Designing a minibinder against flavodoxin

Our target is flavodoxin from Thermotogae.

Here is its sequence: MKTAIIYATRSGTAEKCSAKISEMLSGESTVVNIKKVSSPDLSGYDSVIVGASIRIGKVQKEISEFVQKNLETLKAKRLGVFLCMGAGEENFNEYLSQNFPKEFLDKCKSKGFFGGEFNLERLGFLSKMMLKAASKGKPQPHIIPGNIDRFVKDFED

And here is the 87-residue minibinder we start from: NPEGGEILSPAEVLRLLNELIKEHREQIEEAAKEGKLTKEKVVELFLAFQKKAIKVLNRAEPSQHFEHLDAVIEFSQSVDKIYDALN

Backbone model:
Amino acid sequence: MKTAIIYATRSGTAEKCSAKISEMLSGESTVVNIKKVSSPDLSGYDSVIVGASIRIGKVQKEISEFVQKNLETLKAKRLGVFLCMGAGEENFNEYLSQNFPKEFLDKCKSKGFFGGEFNLERLGFLSKMMLKAASKGKPQPHIIPGNIDRFVKDFED
Amino acid sequence: NPEGGEILSPAEVLRLLNELIKEHREQIEEAAKEGKLTKEKVVELFLAFQKKAIKVLNRAEPSQHFEHLDAVIEFSQSVDKIYDALN
């Protein structure tokens, strides 16, 4: 079983999650940043995983365009989809339906809500100040490793 | 509503945040035209923006607060570039 993991990322979170999935899959996999490879060749892959991050309810346009353009090819593959997002899990299914065709989602073997994170180390002075002030007294989002594990198990089952 | 004020729709939160962003950008541009743009001036203007932005963020649905904050952080990074370029 050969898998293509097609992702887009803004802060590196979806990239890290894609790398983790690639390490956990039992078969060969290729990790592809859709912003660097806009028309990946799917003909050599039995399976495709699509990963994105959410900004104000939307995935990256490169991801939505990839799925729309390749919908018929994707429907013939084993499929998974995951989202990295700072919003709570109760928004996950709504965000999936807003961003992906129903035909794609209905074919997905696995759908992963992976949570999200802020990385203070890559933020400048003013950005750190904003994050700390606005987060005061609020639990911050985090990546949920158990959900990545479950996603891979469901995908391979 | 534990944060004070009525909870705003996602669209209204976005609209208000975008208005604050535009205001802050204009204040930076005005200070630059007047020859007054320093690191200290950028911090002063940014703290005023921060105070207003946090009030709007606190009116977002709690499950979406960090999603809106992420957009504000993206803008704040553009101000970091200006700050870092000043002496």
């Amino acid at each position: 079983m050969k898998t293509a993991i097609i992702y887009a990322t803004r802060s590196g979170t979806a990239e890290k999650c894609s790398a983790k999935i690639s390490e956990m899959l039992s078969g060969e996999s290729t990790v592809v940043n859709i912003k660097k490879v806009s028309s990946p060749d799917l003909s050599g892959y039995d399976s495709v995983i699509v990963g994105a991050s959410i900004r104000i309810g939307k995935v990256q346009k490169e991801i939505s365009e990839f799925v729309q353009k390749n919908l018929e090819t994707l429907k013939a593959k084993r499929l998974g989809v995951f989202l990295c997002m700072g919003a709570g899990e109760e928004n996950f299914n709504e965000y999936l339906s807003q961003n992906f065709p129903k035909e794609f989602l209905d074919k997905c073997k696995s759908k992963g809500f992976f949570g999200g994170e802020f990385n203070l180390e890559r933020l400048g002075f003013l950005s750190k100040m904003m994050l700390k002030a606005a987060s005061k007294g609020k639990p911050q989002p985090h990546i949920i490793p158990g959900n990545i594990d479950r996603f891979v198990k469901d995908f391979e089952d | 509503n534990p944060e004070g004020g009525e909870i705003l729709s996602p669209a209204e939160v976005l609209r208000l945040l975008n208005e604050l962003i535009k205001e802050h950008r204009e204040q930076i541009e005005e200070a630059a035209k007047e020859g007054k743009l320093t690191k200290e001036k950028v911090v002063e203007l940014f703290l005023a923006f921060q105070k207003k932005a946090i009030k709007v963020l606190n009116r977002a649905e709690p499950s979406q607060h960090f999603e809106h904050l992420d957009a504000v952080i993206e803008f704040s990074q553009s101000v970091d570039k200006i700050y870092d370029a000043l002496n």

All the structures and outcomes we discuss are computed predictions, and none is an experimental measurement.

We begin by changing the binder's glutamine 64 to lysine. This variant is predicted to be a better binder than the starting design. In the loop before helix 3, Gln64 hydrogen-bonds to the target's Asn91. Lysine simply rests against that residue, and the binder's His68 loses contact with the target's Ile56. These contacts don't explain the gain, though a positive charge may suit the target's nearby Glu90 and Glu94. We carry Lys64 forward in the template, the best design so far, on which each new variant is built.

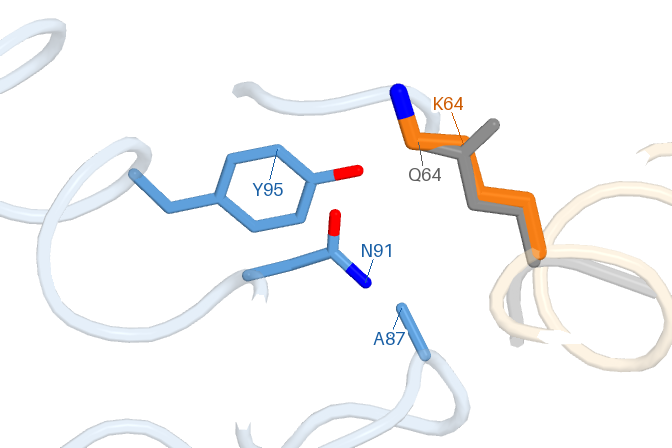
Glutamine 64 to lysine, with the old side chain in gray, the new one in orange, and the target's Ala87, Asn91 and Tyr95 in blue. The close-ups each come from a single predicted structure, whose polar contacts are dashed; the text follows the consensus of the predictions, so the two can differ.

Next we change glutamate 67 to glutamine, in the binder's helix 3. Our calculations indicate that this strongly disfavors complex formation. Glutamate hydrogen-bonds to the target's backbone at Ile56 and Gly57, and also to Tyr95. Glutamine keeps the Tyr95 bond but loses the backbone bonds and a contact with the target's Ala87. Since the side chains are similar in size, the carboxylate probably matters, being an excellent acceptor for backbone NH groups.

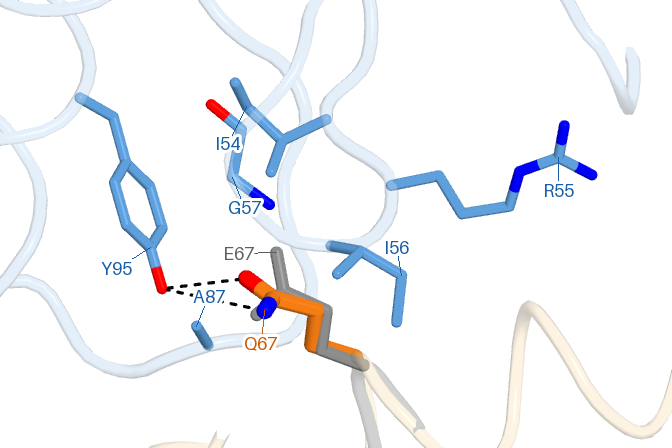
Glutamate 67 to glutamine, with the target's Ile56, Gly57, Ala87 and Tyr95.

Now take glutamate 67 to tryptophan. With this replacement installed, we expect a far inferior binder. The ring only grazes the target's Ile54 and Tyr95 and makes none of glutamate's hydrogen bonds. A new contact between the binder's Ile73 and the target's Phe118 apparently cannot make up for that polar anchor.

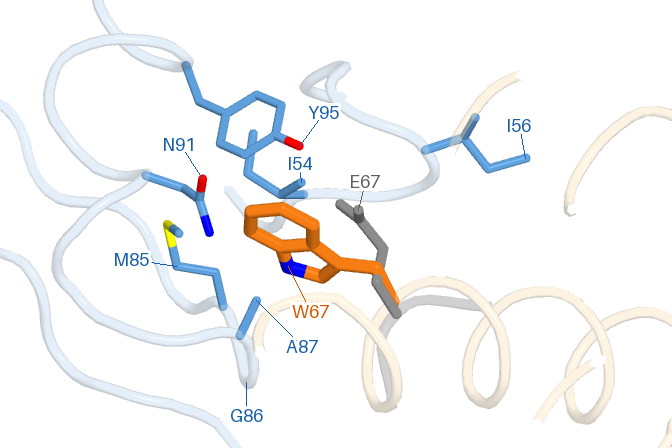
Glutamate 67 to tryptophan, with the target's Ile54, Ile56, Ala87 and Tyr95.

What about glutamate 67 to arginine? It likely disfavors complex formation, and by a wide margin. Arginine hydrogen-bonds to the target's Asn91 and Tyr95, but not to the Ile56 and Gly57 backbone. The binder's Ser63 also loses its bonds to the target's Gly88 and Asn91. All three replacements give up glutamate's backbone bonds, which suggests a common cause. Glu67 stays.

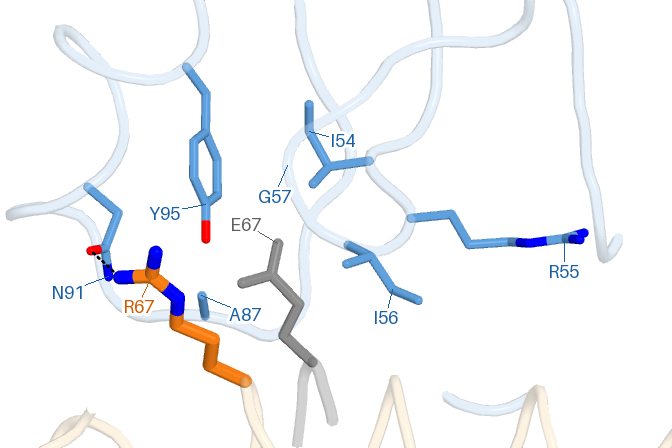
Glutamate 67 to arginine, with the target's Ile56, Gly57, Asn91 and Tyr95.

Next door in helix 3, we change phenylalanine 66 to tryptophan. If we make this replacement, binding is expected to be comparable to the template's. Phe66 nestles among the target's Phe118, Ser135 and the stretch from Lys138 to Pro141. Tryptophan keeps these neighbors, reaches the target's Gly86 and hydrogen-bonds to the backbone of its Pro139. The pocket seems to accept a larger ring without rewarding it, so we keep phenylalanine.

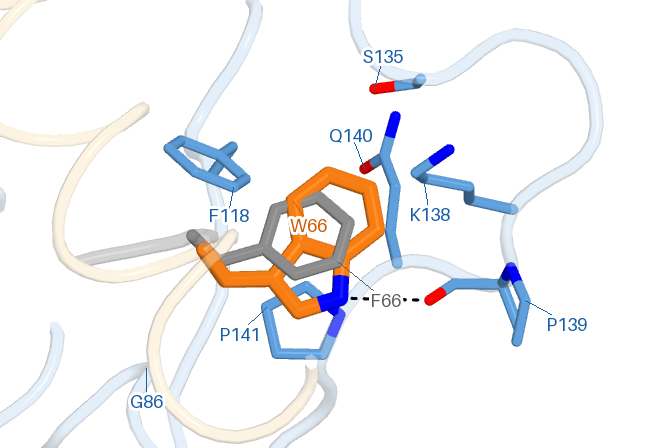
Phenylalanine 66 to tryptophan, with the target's Gly86, Phe118, Ser135 and Lys138 through Pro141.

In the binder's helix 2, we change glutamine 50 to serine. This variant is predicted to bind about as well as the template. Glutamine lies against the target's Met130 and hydrogen-bonds to its backbone, while serine keeps only the packing, so that bond appears dispensable. The binder's Glu67 also loses its bond to the target's Ile56 backbone, though the one to Gly57 remains. The template is unchanged.

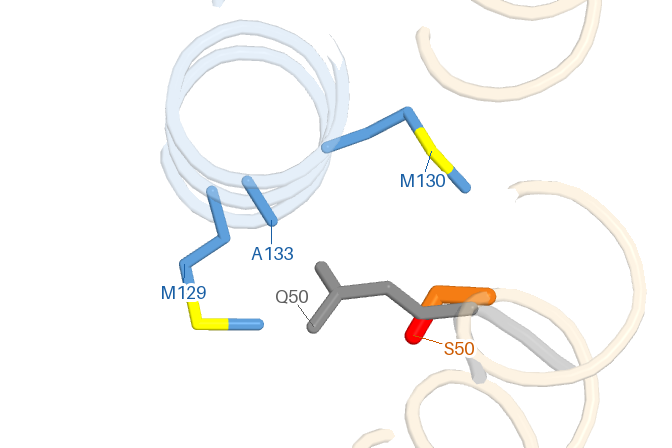
Glutamine 50 to serine, with the target's Met129, Met130 and Ala133.

Back in the binder's loop, we change lysine 64 to tyrosine. This variant is predicted to be a worse binder than the template. Where lysine rests on the target's Asn91, tyrosine only skims Ile56, Asn91 and Tyr95. The binder's His65 and His68 gain contacts, but its Ser63 lets go of the target's Gly88, Glu90 and Asn91. The ring may unsettle the loop, and losing the positive charge could contribute. We keep lysine.

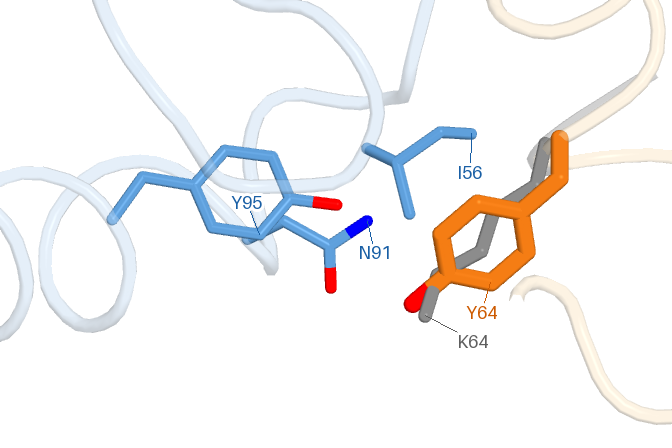
Lysine 64 to tyrosine, with the target's Ile56, Asn91 and Tyr95.

Farther along, in helix 3, we change valine 79 to glutamine. Our calculations indicate that this is neutral toward complex formation. Valine sits against the target's Leu126, which glutamine hardly reaches. The binder's Ile73 also loses contact with the target's Leu123, and its Gln77 loses a bond to the target's Ser127. This region seems to tolerate some loosening, but Val79 stays.

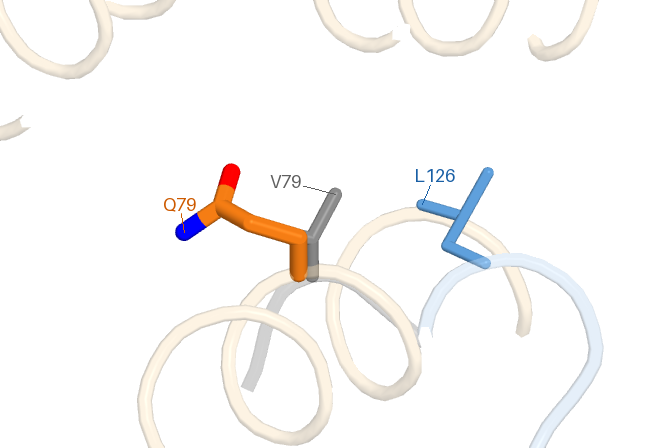
Valine 79 to glutamine, with the target's Leu126.

At the start of helix 3, we change histidine 65 to phenylalanine. With this replacement installed, we expect a superior binder. Histidine contacts only the target's Lys138, whereas phenylalanine lies against both Lys138 and Ala134. A nonpolar ring plausibly suits the surface formed by alanine's methyl group and the hydrocarbon part of lysine. Phe65 joins Lys64 in the template.

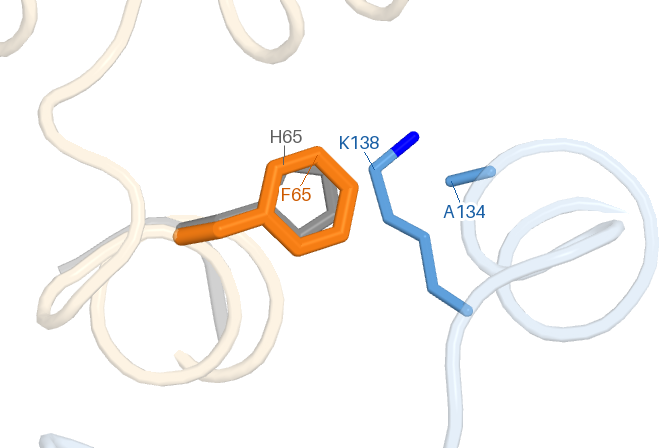
Histidine 65 to phenylalanine, with the target's Ala134 and Lys138.

From this new template, we change phenylalanine 65 to threonine. The replacement likely disfavors complex formation. Threonine loses the target's Ala134 and only brushes Lys138. Taken together with histidine, this suggests that the position rewards a side chain large and nonpolar enough to cover both. We keep Phe65.

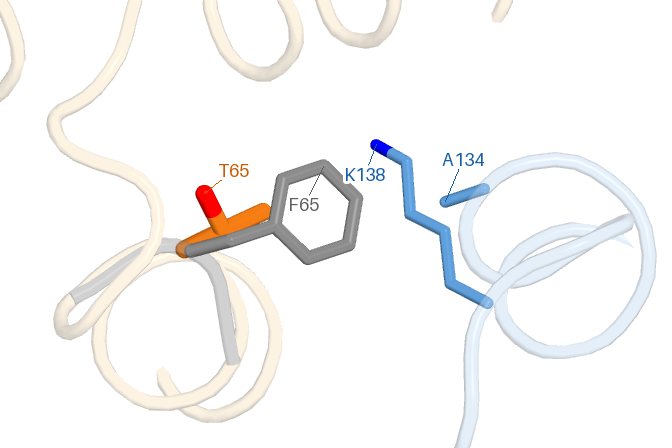
Phenylalanine 65 to threonine, with the target's Ala134 and Lys138.

Over in helix 2, we change valine 43 to phenylalanine. If we make this replacement, binding is predicted to be comparable. Valine scarcely reaches the target's Phe125 and Leu126, while the ring settles against Phe125 and Met129. Meanwhile, the binder's Leu14 loses contact with the target's Ile56. The changes may offset each other, or extra packing here may be worth little. Val43 stays.

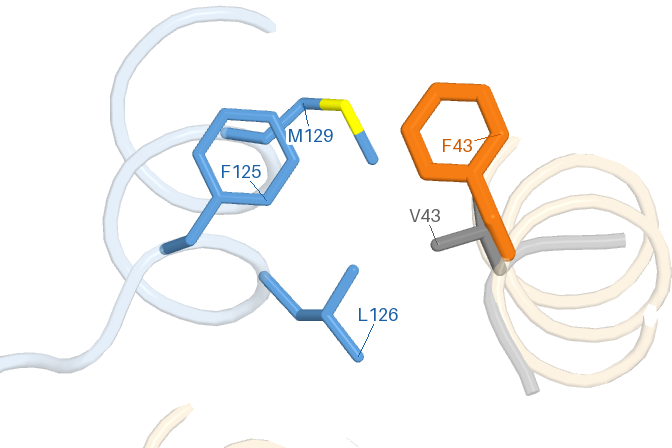
Valine 43 to phenylalanine, with the target's Phe125, Leu126 and Met129.

Now consider serine 63 to glutamate, in the binder's loop. This variant is predicted to bind less avidly than the template. The backbone-to-backbone hydrogen bond with the target's Gly88 survives, but serine's bond to the target's Asn91 goes, as does the contact between the binder's Lys64 and that asparagine. Glutamate also puts a negative charge beside the target's Glu90. Repulsion and the lost contacts probably both count, and we keep serine.

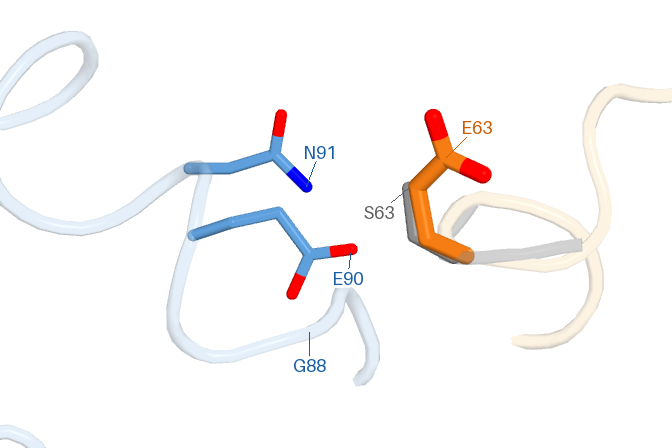
Serine 63 to glutamate, with the target's Gly88, Glu90 and Asn91.

In helix 3, we change serine 76 to glycine. This variant is predicted to be as good a binder as the template. Serine rests against the target's Ser127, and glycine hydrogen-bonds to it through the backbone instead. The target's Met130 also trades contact with the binder's Phe49 for contact with Leu69. The side chain of Ser76 seems to contribute little, though it stays in the template.

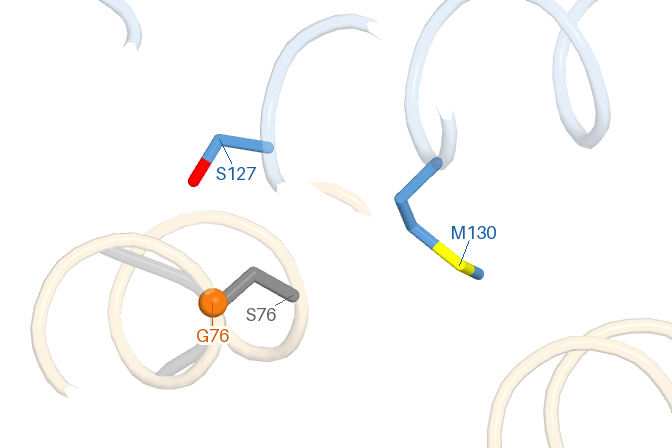
Serine 76 to glycine, with the target's Ser127 and Met130.

Returning to helix 2, we change glutamine 50 to leucine. Our calculations indicate that this neither favors nor disfavors complex formation. In the current template, glutamine simply lies against the target's Met130. Leucine adds Met129 and Ala133, but the binder's Phe46 loses its own contact with Met129, so packing may merely be redistributed. As with serine, the position looks permissive, and we keep glutamine.

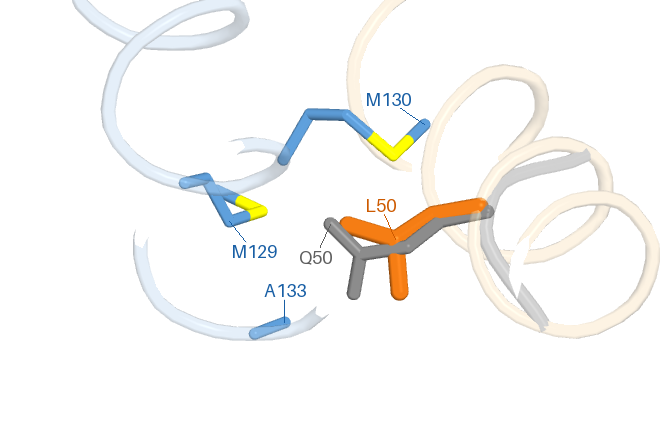
Glutamine 50 to leucine, with the target's Met129, Met130 and Ala133.

Next is phenylalanine 66 to leucine, in helix 3. With leucine installed, we expect a greatly inferior binder. It touches the target's Gly86 and Pro141 but gives up Phe118, Ser135 and Lys138 through Gln140. The binder's Ser63 and Gln77 also lose hydrogen bonds to the target's Asn91 and Ser127, respectively. Since tryptophan is tolerated, we can infer that this pocket needs a broad aromatic ring, beyond mere hydrophobicity. Phe66 stays.

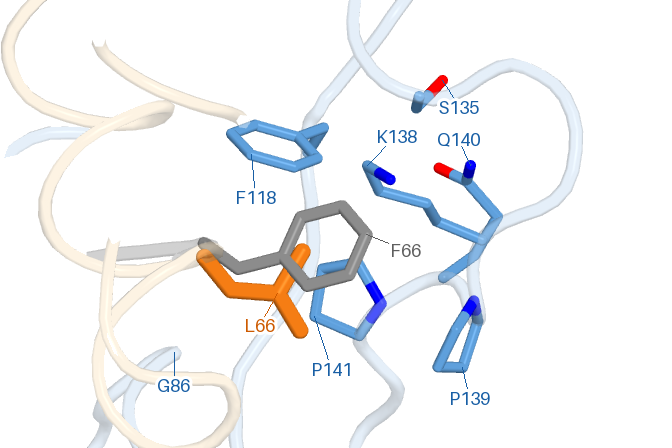
Phenylalanine 66 to leucine, with the target's Gly86, Phe118, Ser135 and Lys138 through Pro141.

In helix 2, we change asparagine 58 to tyrosine. This likely leaves complex formation unaffected. Asparagine hydrogen-bonds to the target's Lys138, while tyrosine leans on that lysine and bonds to the backbone of the target's Ala134. It looks like an even trade, although the binder's Leu14 also parts from the target's Ile56. We keep asparagine.

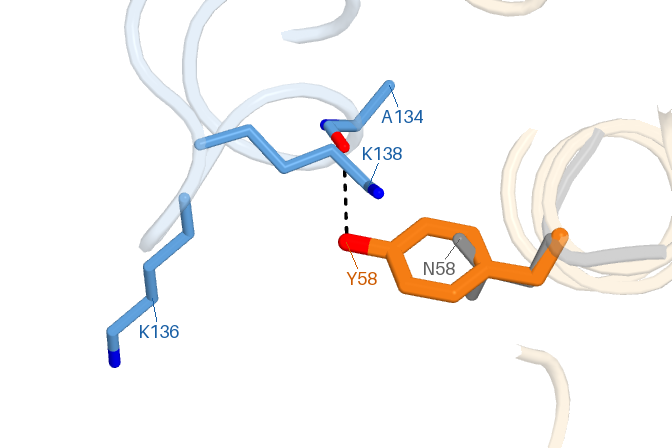
Asparagine 58 to tyrosine, with the target's Ala134, Lys136 and Lys138.

In the same helix, we change phenylalanine 49 to tyrosine. If we make this replacement, binding is expected to be comparable to the template's. Either ring lies against the target's Met130, and the added hydroxyl finds no partner on the target. The binder's Leu14 again loses the target's Ile56, with no evident cost. Phe49 stays.

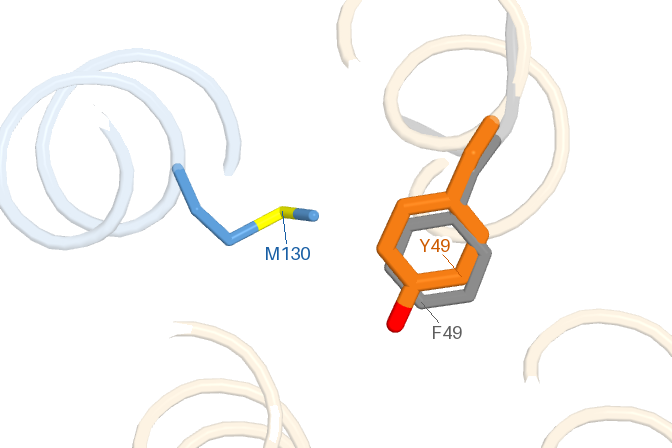
Phenylalanine 49 to tyrosine, with the target's Met130.

So the best design overall carries two replacements, glutamine 64 to lysine and histidine 65 to phenylalanine. It is predicted to bind far better than the starting design, and its interface is modelled with confidence.

Here is its sequence: NPEGGEILSPAEVLRLLNELIKEHREQIEEAAKEGKLTKEKVVELFLAFQKKAIKVLNRAEPSKFFEHLDAVIEFSQSVDKIYDALN

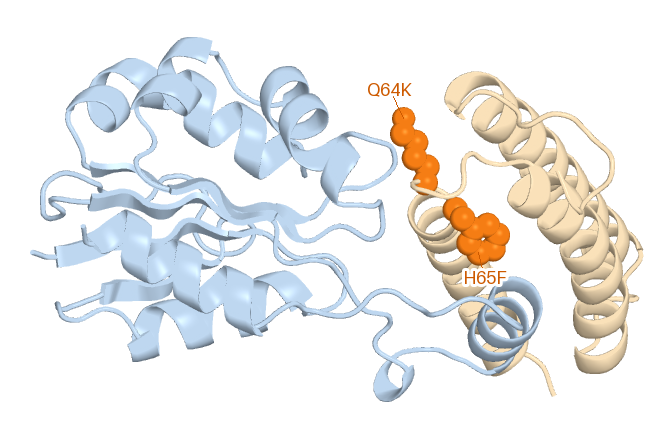
The whole final complex, with the target in pale blue, the binder in pale orange, and the binder's Lys64 and Phe65 as orange spheres.

What, then, does this target want from a binder? The predictions speak most clearly about the start of the binder's helix 3 and the loop before it. They favor glutamate at position 67, bonding to the target's Tyr95 and to its backbone at Ile56 and Gly57. They favor a large aromatic at 66, either phenylalanine or tryptophan, between the target's Phe118 and its Lys138 to Pro141 loop. At 65 they prefer phenylalanine, covering the target's Ala134 and Lys138. And beside the target's Glu90 and Asn91, they prefer lysine at 64 and a small, uncharged serine at 63.

The rest of the modelled interface is a hydrophobic surface with polar anchors. The binder's Phe46, Phe49, Val72, Ile73 and Tyr83 meet nonpolar residues on the target's helix from Phe125 to Leu131. Its Asp70 and Glu74 form salt bridges with the target's Arg55, and its Asp80 bonds to the target's backbone from Gly124 to Ser127. Most of these positions are untested here, so their importance is inferred from the structure alone. Binder positions 43, 49, 50, 58, 76 and 79 accept the replacements tried without predicted gain, even where contacts are added.

As for what to avoid, the predictions weigh most heavily against removing the binder's carboxylate at 67 or its aromatic ring at 66. They also disfavor a short polar side chain at 65, a bulky tyrosine at 64, and a negative charge at 63, next to the target's Glu90.